# Antibody substitutions against a Fido domain-containing protein

The starting design is an antibody Fv that sits mainly on one loop of its target, a Fido domain-containing protein from Actinomycetes.

Target sequence: MIEYLTLEDALILIEDLAVGPVRDLGLLDSALHRPAATLWGHDAYATIDEKAAALLDSLVRNRPLVDGNKRLGWLATLVFLDINGHWIEAPDDDAYQLVMAVAAGELSLKGTAEALSQWRSHESEEIR

Starting design: VH: QVQLVQSGAEVKKPGSSVKVSCKASGGSLGDYVVSWVRQAPGQGLEWMGGILLSLDMINYAQKFQGRVTITADESSAYMELSSLRSEDTAVYYCATWNEAYFIPEEEYWGQGTLVTVSS VL: DIQMTQSPSTLSASVGDRVTITCRASQNINSELAWYQQKPGKAPNLLIYKASILATGVPSRFSGSGSGTEFTLTISSLQPDDLATYYCQQILGPYTFGQGTKVEVK

Structure prediction before any mutation:
């Protein structure tokens, strides 16, 4: 069962990051619900990585805050994965470049999910 | 603001196929769920199926499985119905619904396409 | 597939009457229900989505209620412009419409 971020969770993250203020509460709420969207009885975003990508894409591109949408988007993505038992290990520069590419519309949602997936699977190999 | 313009009316013989087009202007279909809905004369609405191009999702109503094919590109959607019967005489609508936001704002409908199946 | 049953099939009412249309789902659909209005020769028009949320530009005399399996569309004071056929649609699974309710002049 997938756990999703609530509006209250996002407001806490916004406060912790000292970003905002919230420009459009409806767009923020919409971005938080996008990962759980279904269509014709099926998840629109079928994998955990696709759900994370949908969250990141909406927060970064819908711009629900006056300032700090990229920072909120990345942190919210990490928290979403963490509450579902998944971790990302990415170099800071690579994470920054991913977020910038999403913001510029240079990556598809599936491309974003693939990038997240690669960083998530690397942690599994560390057991050796 | 998306506007949907459908192809013109058609008269078909039983056993043939029809392909109805739905062209978007003022926007792209990529982020919209496109549905096909038909209505036989004097009857209710029937959902036939739909497509969401950006997520490669396609679904068909059970009644039309095997006879309907729905395709799309960024500017147009298409519905093809094969093995036509007289009962398929109807007005065929395309309609869009914005899936990308939690709060849907707008639903757009094409003008309808009359398909008449007669021997 | 989720079946939607509307009642009544036909309803005669006078201008100013309160009109109530009921829609029943064959299974729990939470609040995943829309209401449409259709006038002769025209495409349907969205009235309500998520059972109770009024679509943009729809007069406030329209309201929707219900959740689970039982849903109601209410017109508080019928106007001449409201004489039409009304459909419910569930949007939880592969979409299905109710069979429609025709509102006629008494």
């Amino acid at each position: 069962m997938i756990e999703y971020l609530t509006l209250e969770d996002a407001l806490i993250l916004i406060e912790d990051l000292a970003v905002g203020p919230v420009r459009d509460l409806g767009l923020l709420d919409s971005a938080l619900h996008r990962p759980a969207a279904t269509l014709w009885g099926h998840d629109a975003y079928a994998t955990i990585d696709e759900k994370a990508a949908a969250l990141l894409d909406s927060l970064v591109r819908n711009r629900p805050l006056v300032d700090g949408n990229k920072r909120l988007g990345w942190l919210a993505t990490l928290v979403f994965l963490d509450i579902n038992g998944h971790w990302i290990e990415a170099p800071d520069d690579d994470a920054y470049q991913l977020v910038m590419a999403v913001a510029a519309g240079e990556l598809s949602l599936k491309g974003t999910a693939e990038a997240l997936s690669q960083w998530r699977s690397h942690e599994s190999e560390e057991i050796r | 603001q998306v506007q949907l313009v459908q192809s013109g009316a058609e008269v078909k013989k039983p056993g043939s196929s029809v392909k109805v087009s739905c062209k978007a202007s003022g926007g792209s279909l990529g982020d919209y769920v496109v549905s096909w809905v038909r209505q036989a004369p004097g009857q209710g609405l029937e959902w036939m199926g739909g497509i969401l191009l950006s997520l490669d999702m396609i679904n068909y109503a059970q009644k039309f499985q095997g006879r309907v094919t729905i395709t799309a590109d960024e500017s147009s959607a298409y519905m093809e119905l094969s093995s036509l019967r007289s009962e398929d005489t109807a007005v065929y609508y395309c309609a869009t619904w914005n899936e990308a936001y939690f709060i849907p704002e707008e639903e757009y409908w094409g003008q309808g396409t009359l398909v008449t199946v007669s021997s | 597939d989720i079946q939607m049953t509307q009642s009544p099939s036909t309803l005669s009412a006078s201008v100013g009457d309160r009109v109530t249309i009921t829609c029943r789902a064959s299974q729990n659909i939470n609040s995943e229900l829309a209401w449409y209005q259709q006038k002769p020769g025209k495409a349907p028009n969205l009235l309500i989505y998520k059972a109770s949320i009024l679509a943009t530009g729809v007069p406030s005399r329209f309201s929707g209620s219900g959740s689970g399996t039982e849903f109601t569309l209410t017109i508080s004071s019928l106007q001449p412009d409201d004489l039409a056929t009304y459909y419910c649609q569930q949007i939880l699974g592969p979409y299905t419409f109710g069979q429609g309710t025709k509102v006629e002049v008494k």

HC and LC mark the antibody's heavy and light chains, each numbered sequentially. Target W40 lies against HC V33, W47 and N59 and LC P94 and Y95. HC V33, L52 and M57 meet target L39, while HC L55 covers target A44 and Y45. LC L92 makes a backbone-to-backbone hydrogen bond with target G41, and HC F102 reaches target S30 and H33 on a neighbouring helix.

All structures and binding effects here are computed, and none has been measured. Each round is compared with the baseline, the best design up to that point.

## Round 1: HC Y101K

What does lysine do at this CDR-H3 position? Predicted binding is about the same. The tyrosine only grazes target N62 and the lysine finds no lasting partner, so there seems little to lose or gain.

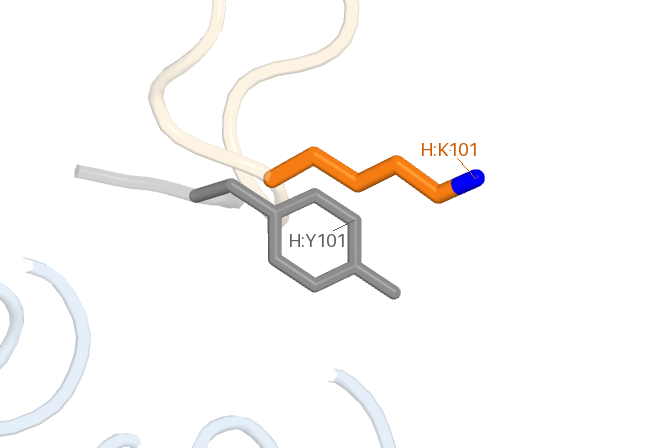
HC Y101K, with no target residue close enough to draw; close-ups show old side chains gray, new ones orange and target residues blue. Dashes in these pictures mark polar contacts in a single prediction; the description keeps to bonds found in a majority of the models.

## Round 2: HC G50I

How does isoleucine fare in place of this CDR-H2 glycine? Computed binding goes down sharply. The glycine just brushes target W40, and the variant has no reliable pose. A branched side chain probably takes space the tryptophan needs.

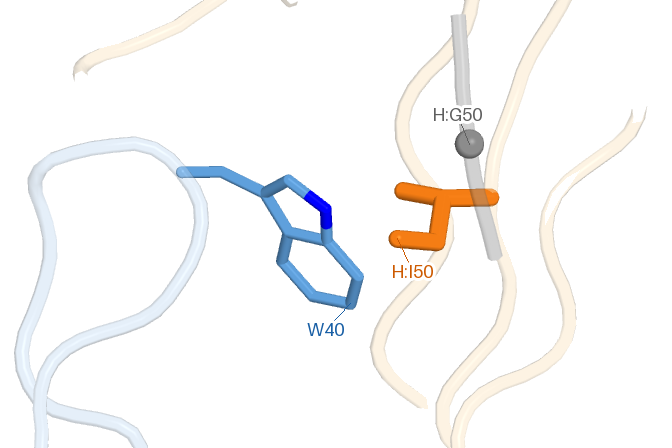
HC G50I beside target W40.

## Round 3: HC L55Y

What follows from an aromatic ring here in CDR-H2? Predicted binding is far weaker. The leucine rests on target A44 and Y45, whereas the tyrosine variant cannot be placed with confidence. The ring may fit this surface poorly.

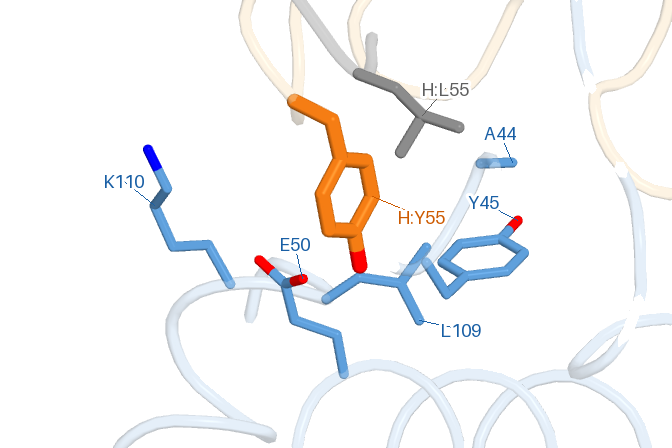
HC L55Y with target A44, Y45, E50, L109 and K110.

## Round 4: HC L52N + L55Y

And if asparagine accompanies that tyrosine? The pair is predicted to diminish binding, though less than L55Y alone. HC N52 keeps the leucine's contact with target L39. HC Y55 lies against target A37, L39 and A44, without the leucine's Y45 contact. The smaller neighbour may give the ring room to shift.

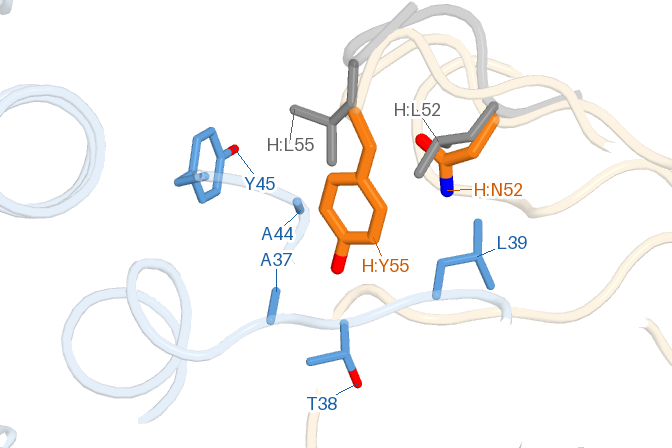
HC L52N + L55Y with target A37, T38, L39, A44 and Y45.

## Round 5: HC M57I + LC P94H

What comes of changing CDR-H2 and CDR-L3 together? Computed binding holds roughly level. HC I57 retains the methionine's contacts with target L39 and A44 and adds W40, while LC H94 meets W40 as the proline does. The pair appears tolerated, but is not kept.

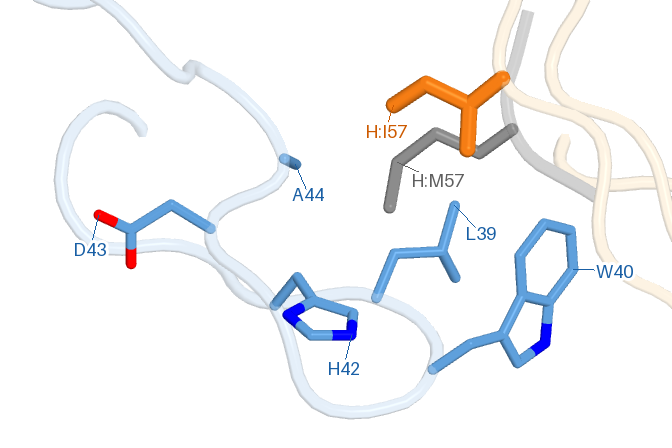
HC M57I with target L39, W40, H42, D43 and A44.

## Round 6: HC L52P

How does proline compare with this CDR-H2 leucine? Predicted binding is weaker. The proline keeps target L39 and adds W40, and HC F102 picks up target A37. These gains do not explain the decline; proline may strain the loop's backbone.

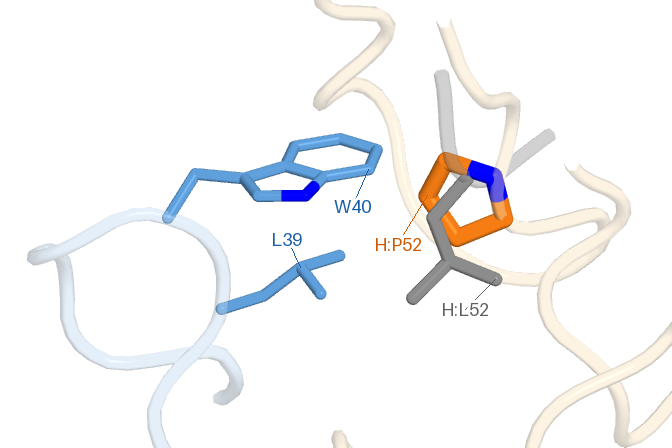
HC L52P with target L39 and W40.

## Round 7: HC E99F

What happens when a CDR-H3 glutamate becomes phenylalanine? Computed binding goes up. The glutamate hardly reaches target Y45, but the phenylalanine nestles against A37, L39, A44 and Y45. This largely nonpolar patch probably suits a hydrophobic ring better than a charge that is costly to bury. E99F enters the baseline.

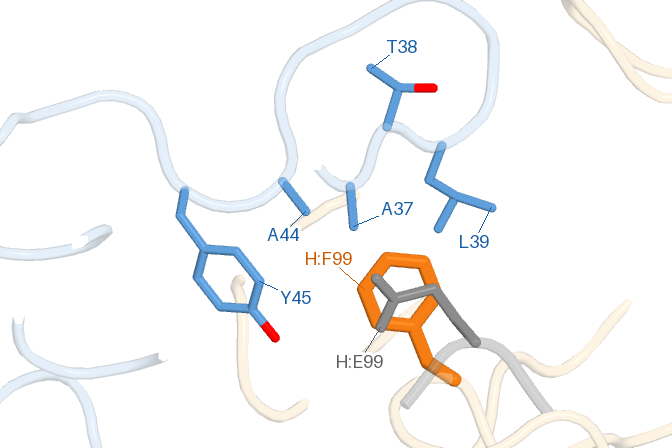
HC E99F with target A37, T38, L39, A44 and Y45.

## Round 8: HC W97Y + F102Y

What do two tyrosines do to CDR-H3? Together they are predicted to boost binding. In the current baseline, HC W97 presses on target L39 and HC F102 has no stable contact. Afterwards, HC Y97 only skims L39, while HC Y102 lies against target S30 and H33, with a backbone hydrogen bond to S30.

A firmer hold on the helix may be the reason, but neither substitution is tested alone. Both carry forward.

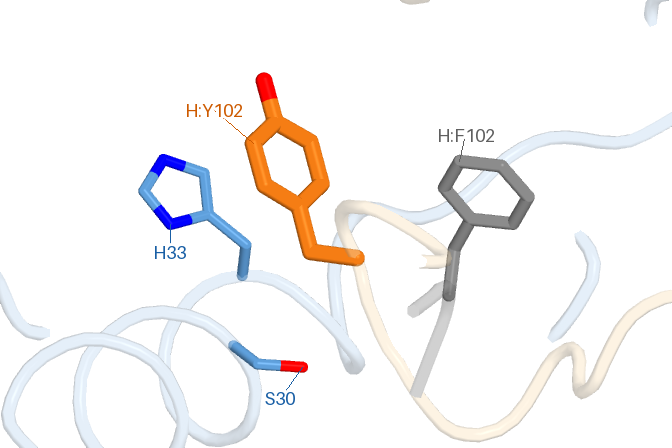
HC F102Y with target S30 and H33.

## Round 9: HC I51V

Does shortening this CDR-H2 side chain matter? Predicted binding is essentially unchanged. Isoleucine and valine both make only glancing contact with target W40, so the missing carbon probably contributes little. The baseline stands.

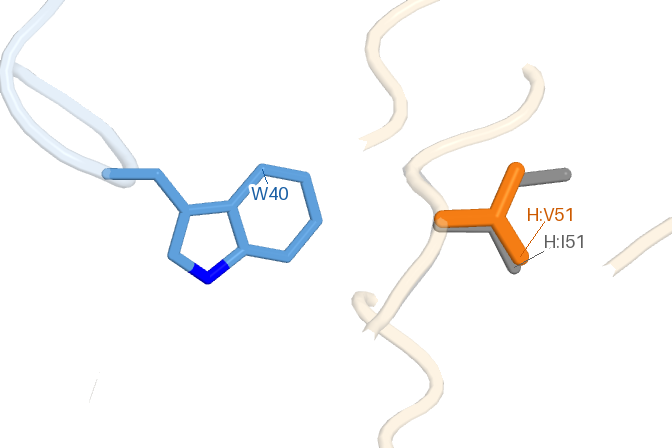
HC I51V near target W40.

## Round 10: HC G50R

What about a long, charged residue at HC 50? Arginine is predicted to diminish binding greatly. Glycine's light touch on target W40 gives way to a model with no trustworthy pose. Since isoleucine fares similarly, bulk is a likelier cause than charge.

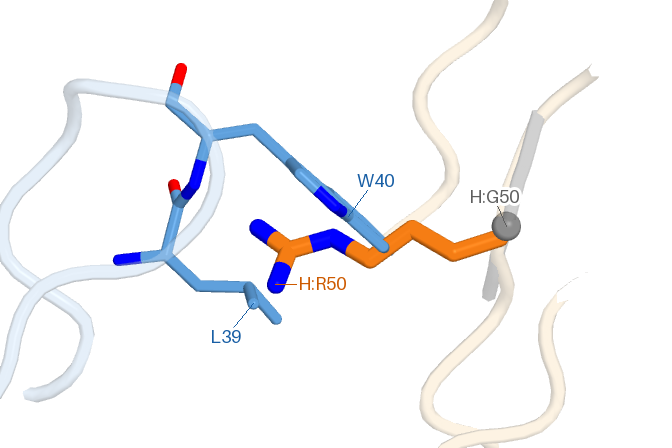
HC G50R laid onto the baseline pose, with target L39 and W40.

## Round 11: LC G93S

How does serine serve in place of a CDR-L3 glycine? Computed binding barely moves. Both residues sit at the fringe of target W40 and G41, and LC P94 gains a contact with W40. A small side chain seems to fit, but the baseline keeps glycine.

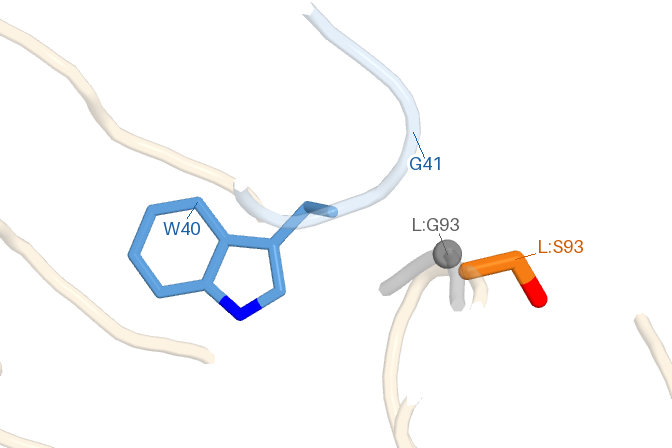
LC G93S with target W40 and G41.

## Round 12: HC L55I

What changes when leucine becomes its isomer? Predicted binding stays about level. Isoleucine covers the same target A44 and Y45, as suits its similar size and chemistry. Elsewhere, HC D31 forms a salt bridge with target R34 but nears the like-charged target D57, and HC M57 trades target A44 for W40. Leucine stays.

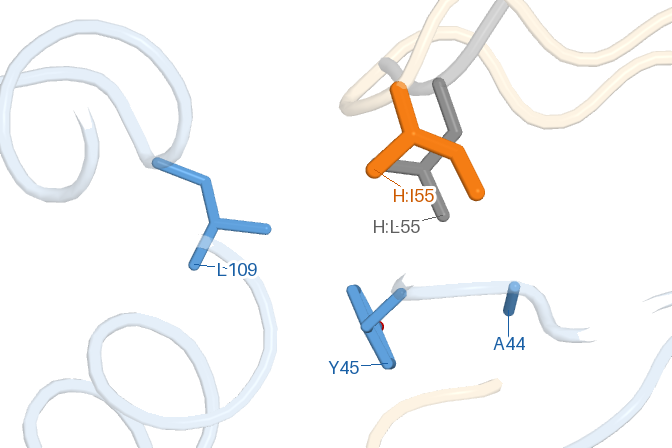
HC L55I with target A44, Y45 and L109.

## Round 13: HC N59D + Y102L

What is the effect of aspartate in CDR-H2 with leucine in CDR-H3? Computed binding shows no clear change. HC D59 meets target W40 as the asparagine does. HC L102 gives up target S30 and the hydrogen bond, keeps H33, and adds R34 and A37. New packing may offset the loss, though the two effects cannot be separated. Neither substitution is kept.

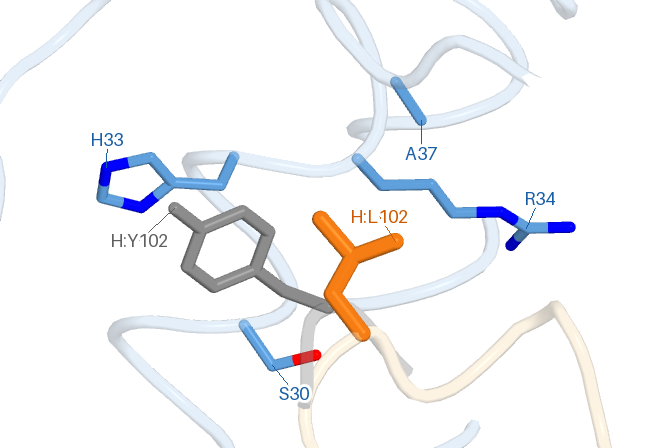
HC Y102L with target S30, H33, R34 and A37.

## Round 14: HC L55F + LC Y95L

What if one chain gains a ring and the other loses one? Predicted binding is much weaker. HC F55 still meets target A44 and Y45, and LC L95 still meets W40. However, CDR-H3 loosens: HC F99 loses target A37, HC Y101 loses L27, and HC Y102 no longer rests on H33. This round cannot say which substitution is responsible.

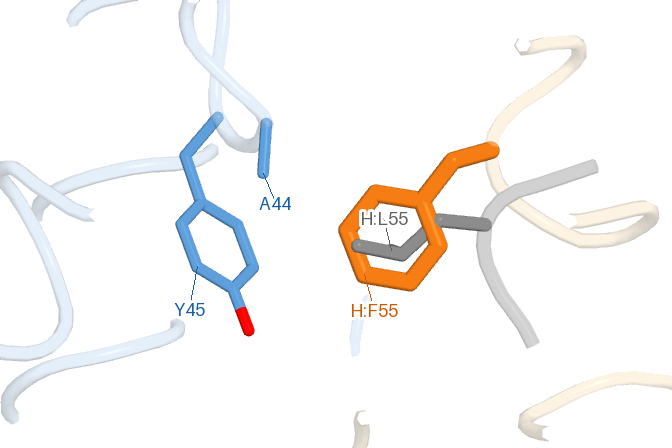
HC L55F with target A44 and Y45.

## Round 15: HC L55F

How does that phenylalanine do alone? Computed binding goes down steeply. The ring keeps target A44 and Y45, and HC M57 gains target H42, but HC Y101 loses target L27 and HC Y102 loses its hydrogen bond to S30. The ring may nudge the antibody away from the helix. L55F suffices for a large drop, leaving the effect of LC Y95L unresolved.

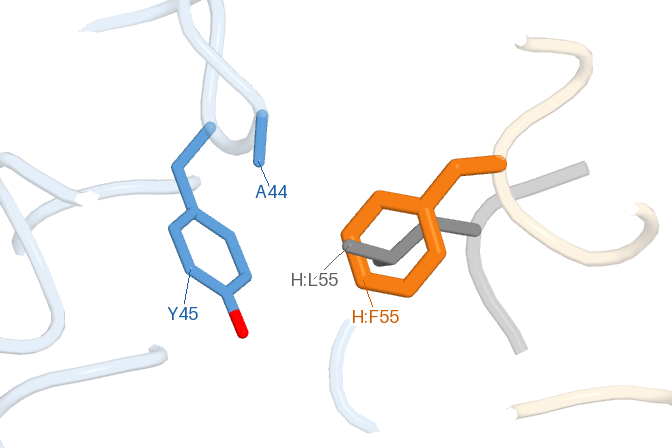
HC L55F as a single substitution, with target A44 and Y45.

## Round 16: HC A100L

What does a longer side chain do at this CDR-H3 position? Predicted binding is stronger. The alanine only brushes target S30, R34 and S58, whereas the leucine settles against R34. Arginine has a hydrocarbon stem beneath its charged tip, which probably offers leucine a nonpolar surface. A100L joins the baseline.

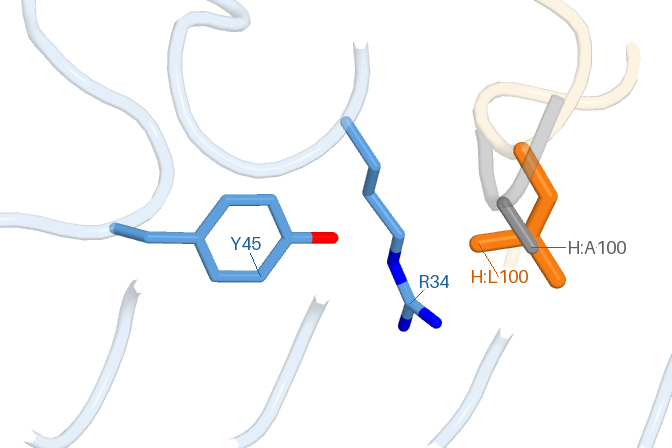
HC A100L with target R34 and Y45.

## Round 17: HC Y102P

How does proline fare at HC 102? It is predicted to diminish binding. It still touches target S30, but lacks the tyrosine's hydrogen bond and H33 contact. HC F99 also loses target A37, and HC Y101 loses L27. Since the leucine variant holds level without that bond, reduced packing or a distorted CDR-H3 is the likelier cause. Tyrosine stays.

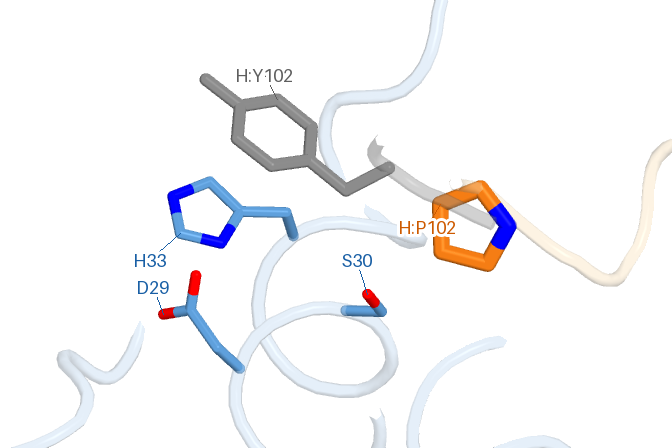
HC Y102P with target D29, S30 and H33.

## The final design and what this target wants

The best design carries HC W97Y + E99F + A100L + F102Y. Its predicted binding is far stronger than the starting design's, and its interface is modelled with confidence.

Final design: VH: QVQLVQSGAEVKKPGSSVKVSCKASGGSLGDYVVSWVRQAPGQGLEWMGGILLSLDMINYAQKFQGRVTITADESSAYMELSSLRSEDTAVYYCATYNFLYYIPEEEYWGQGTLVTVSS VL: DIQMTQSPSTLSASVGDRVTITCRASQNINSELAWYQQKPGKAPNLLIYKASILATGVPSRFSGSGSGTEFTLTISSLQPDDLATYYCQQILGPYTFGQGTKVEVK

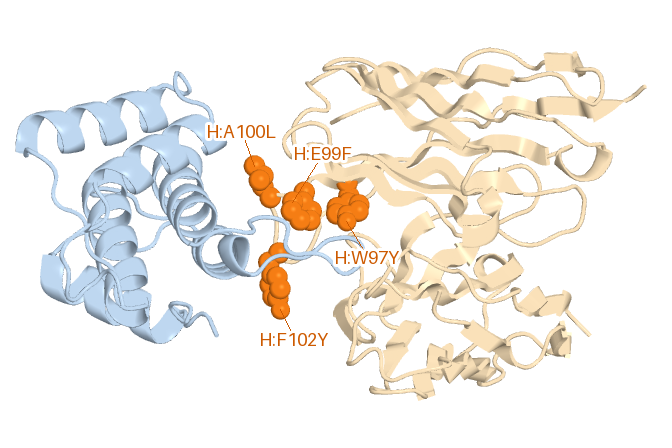
The whole final complex, with the target pale blue, the antibody pale orange and side chains that differ from the start as orange spheres.

The predictions favor a close, mostly nonpolar fit around target L39 and W40, supplied by HC V33, W47, L52, M57 and N59 and LC P94 and Y95. The backbone of LC L92 holds target G41. They also favor glycine at HC 50, and leucine or isoleucine at HC 55 against target A44 and Y45.

In CDR-H3, they favor a hydrophobic ring at HC 99 for target A37, L39 and A44, and leucine at HC 100 for R34. HC Y101 rests on target L27. HC 102 appears to need a sizeable side chain reaching target H33, such as tyrosine, introduced together with HC Y97.

The computed results argue against bulk at HC 50, aromatic rings at HC 55, and proline at HC 52 or 102.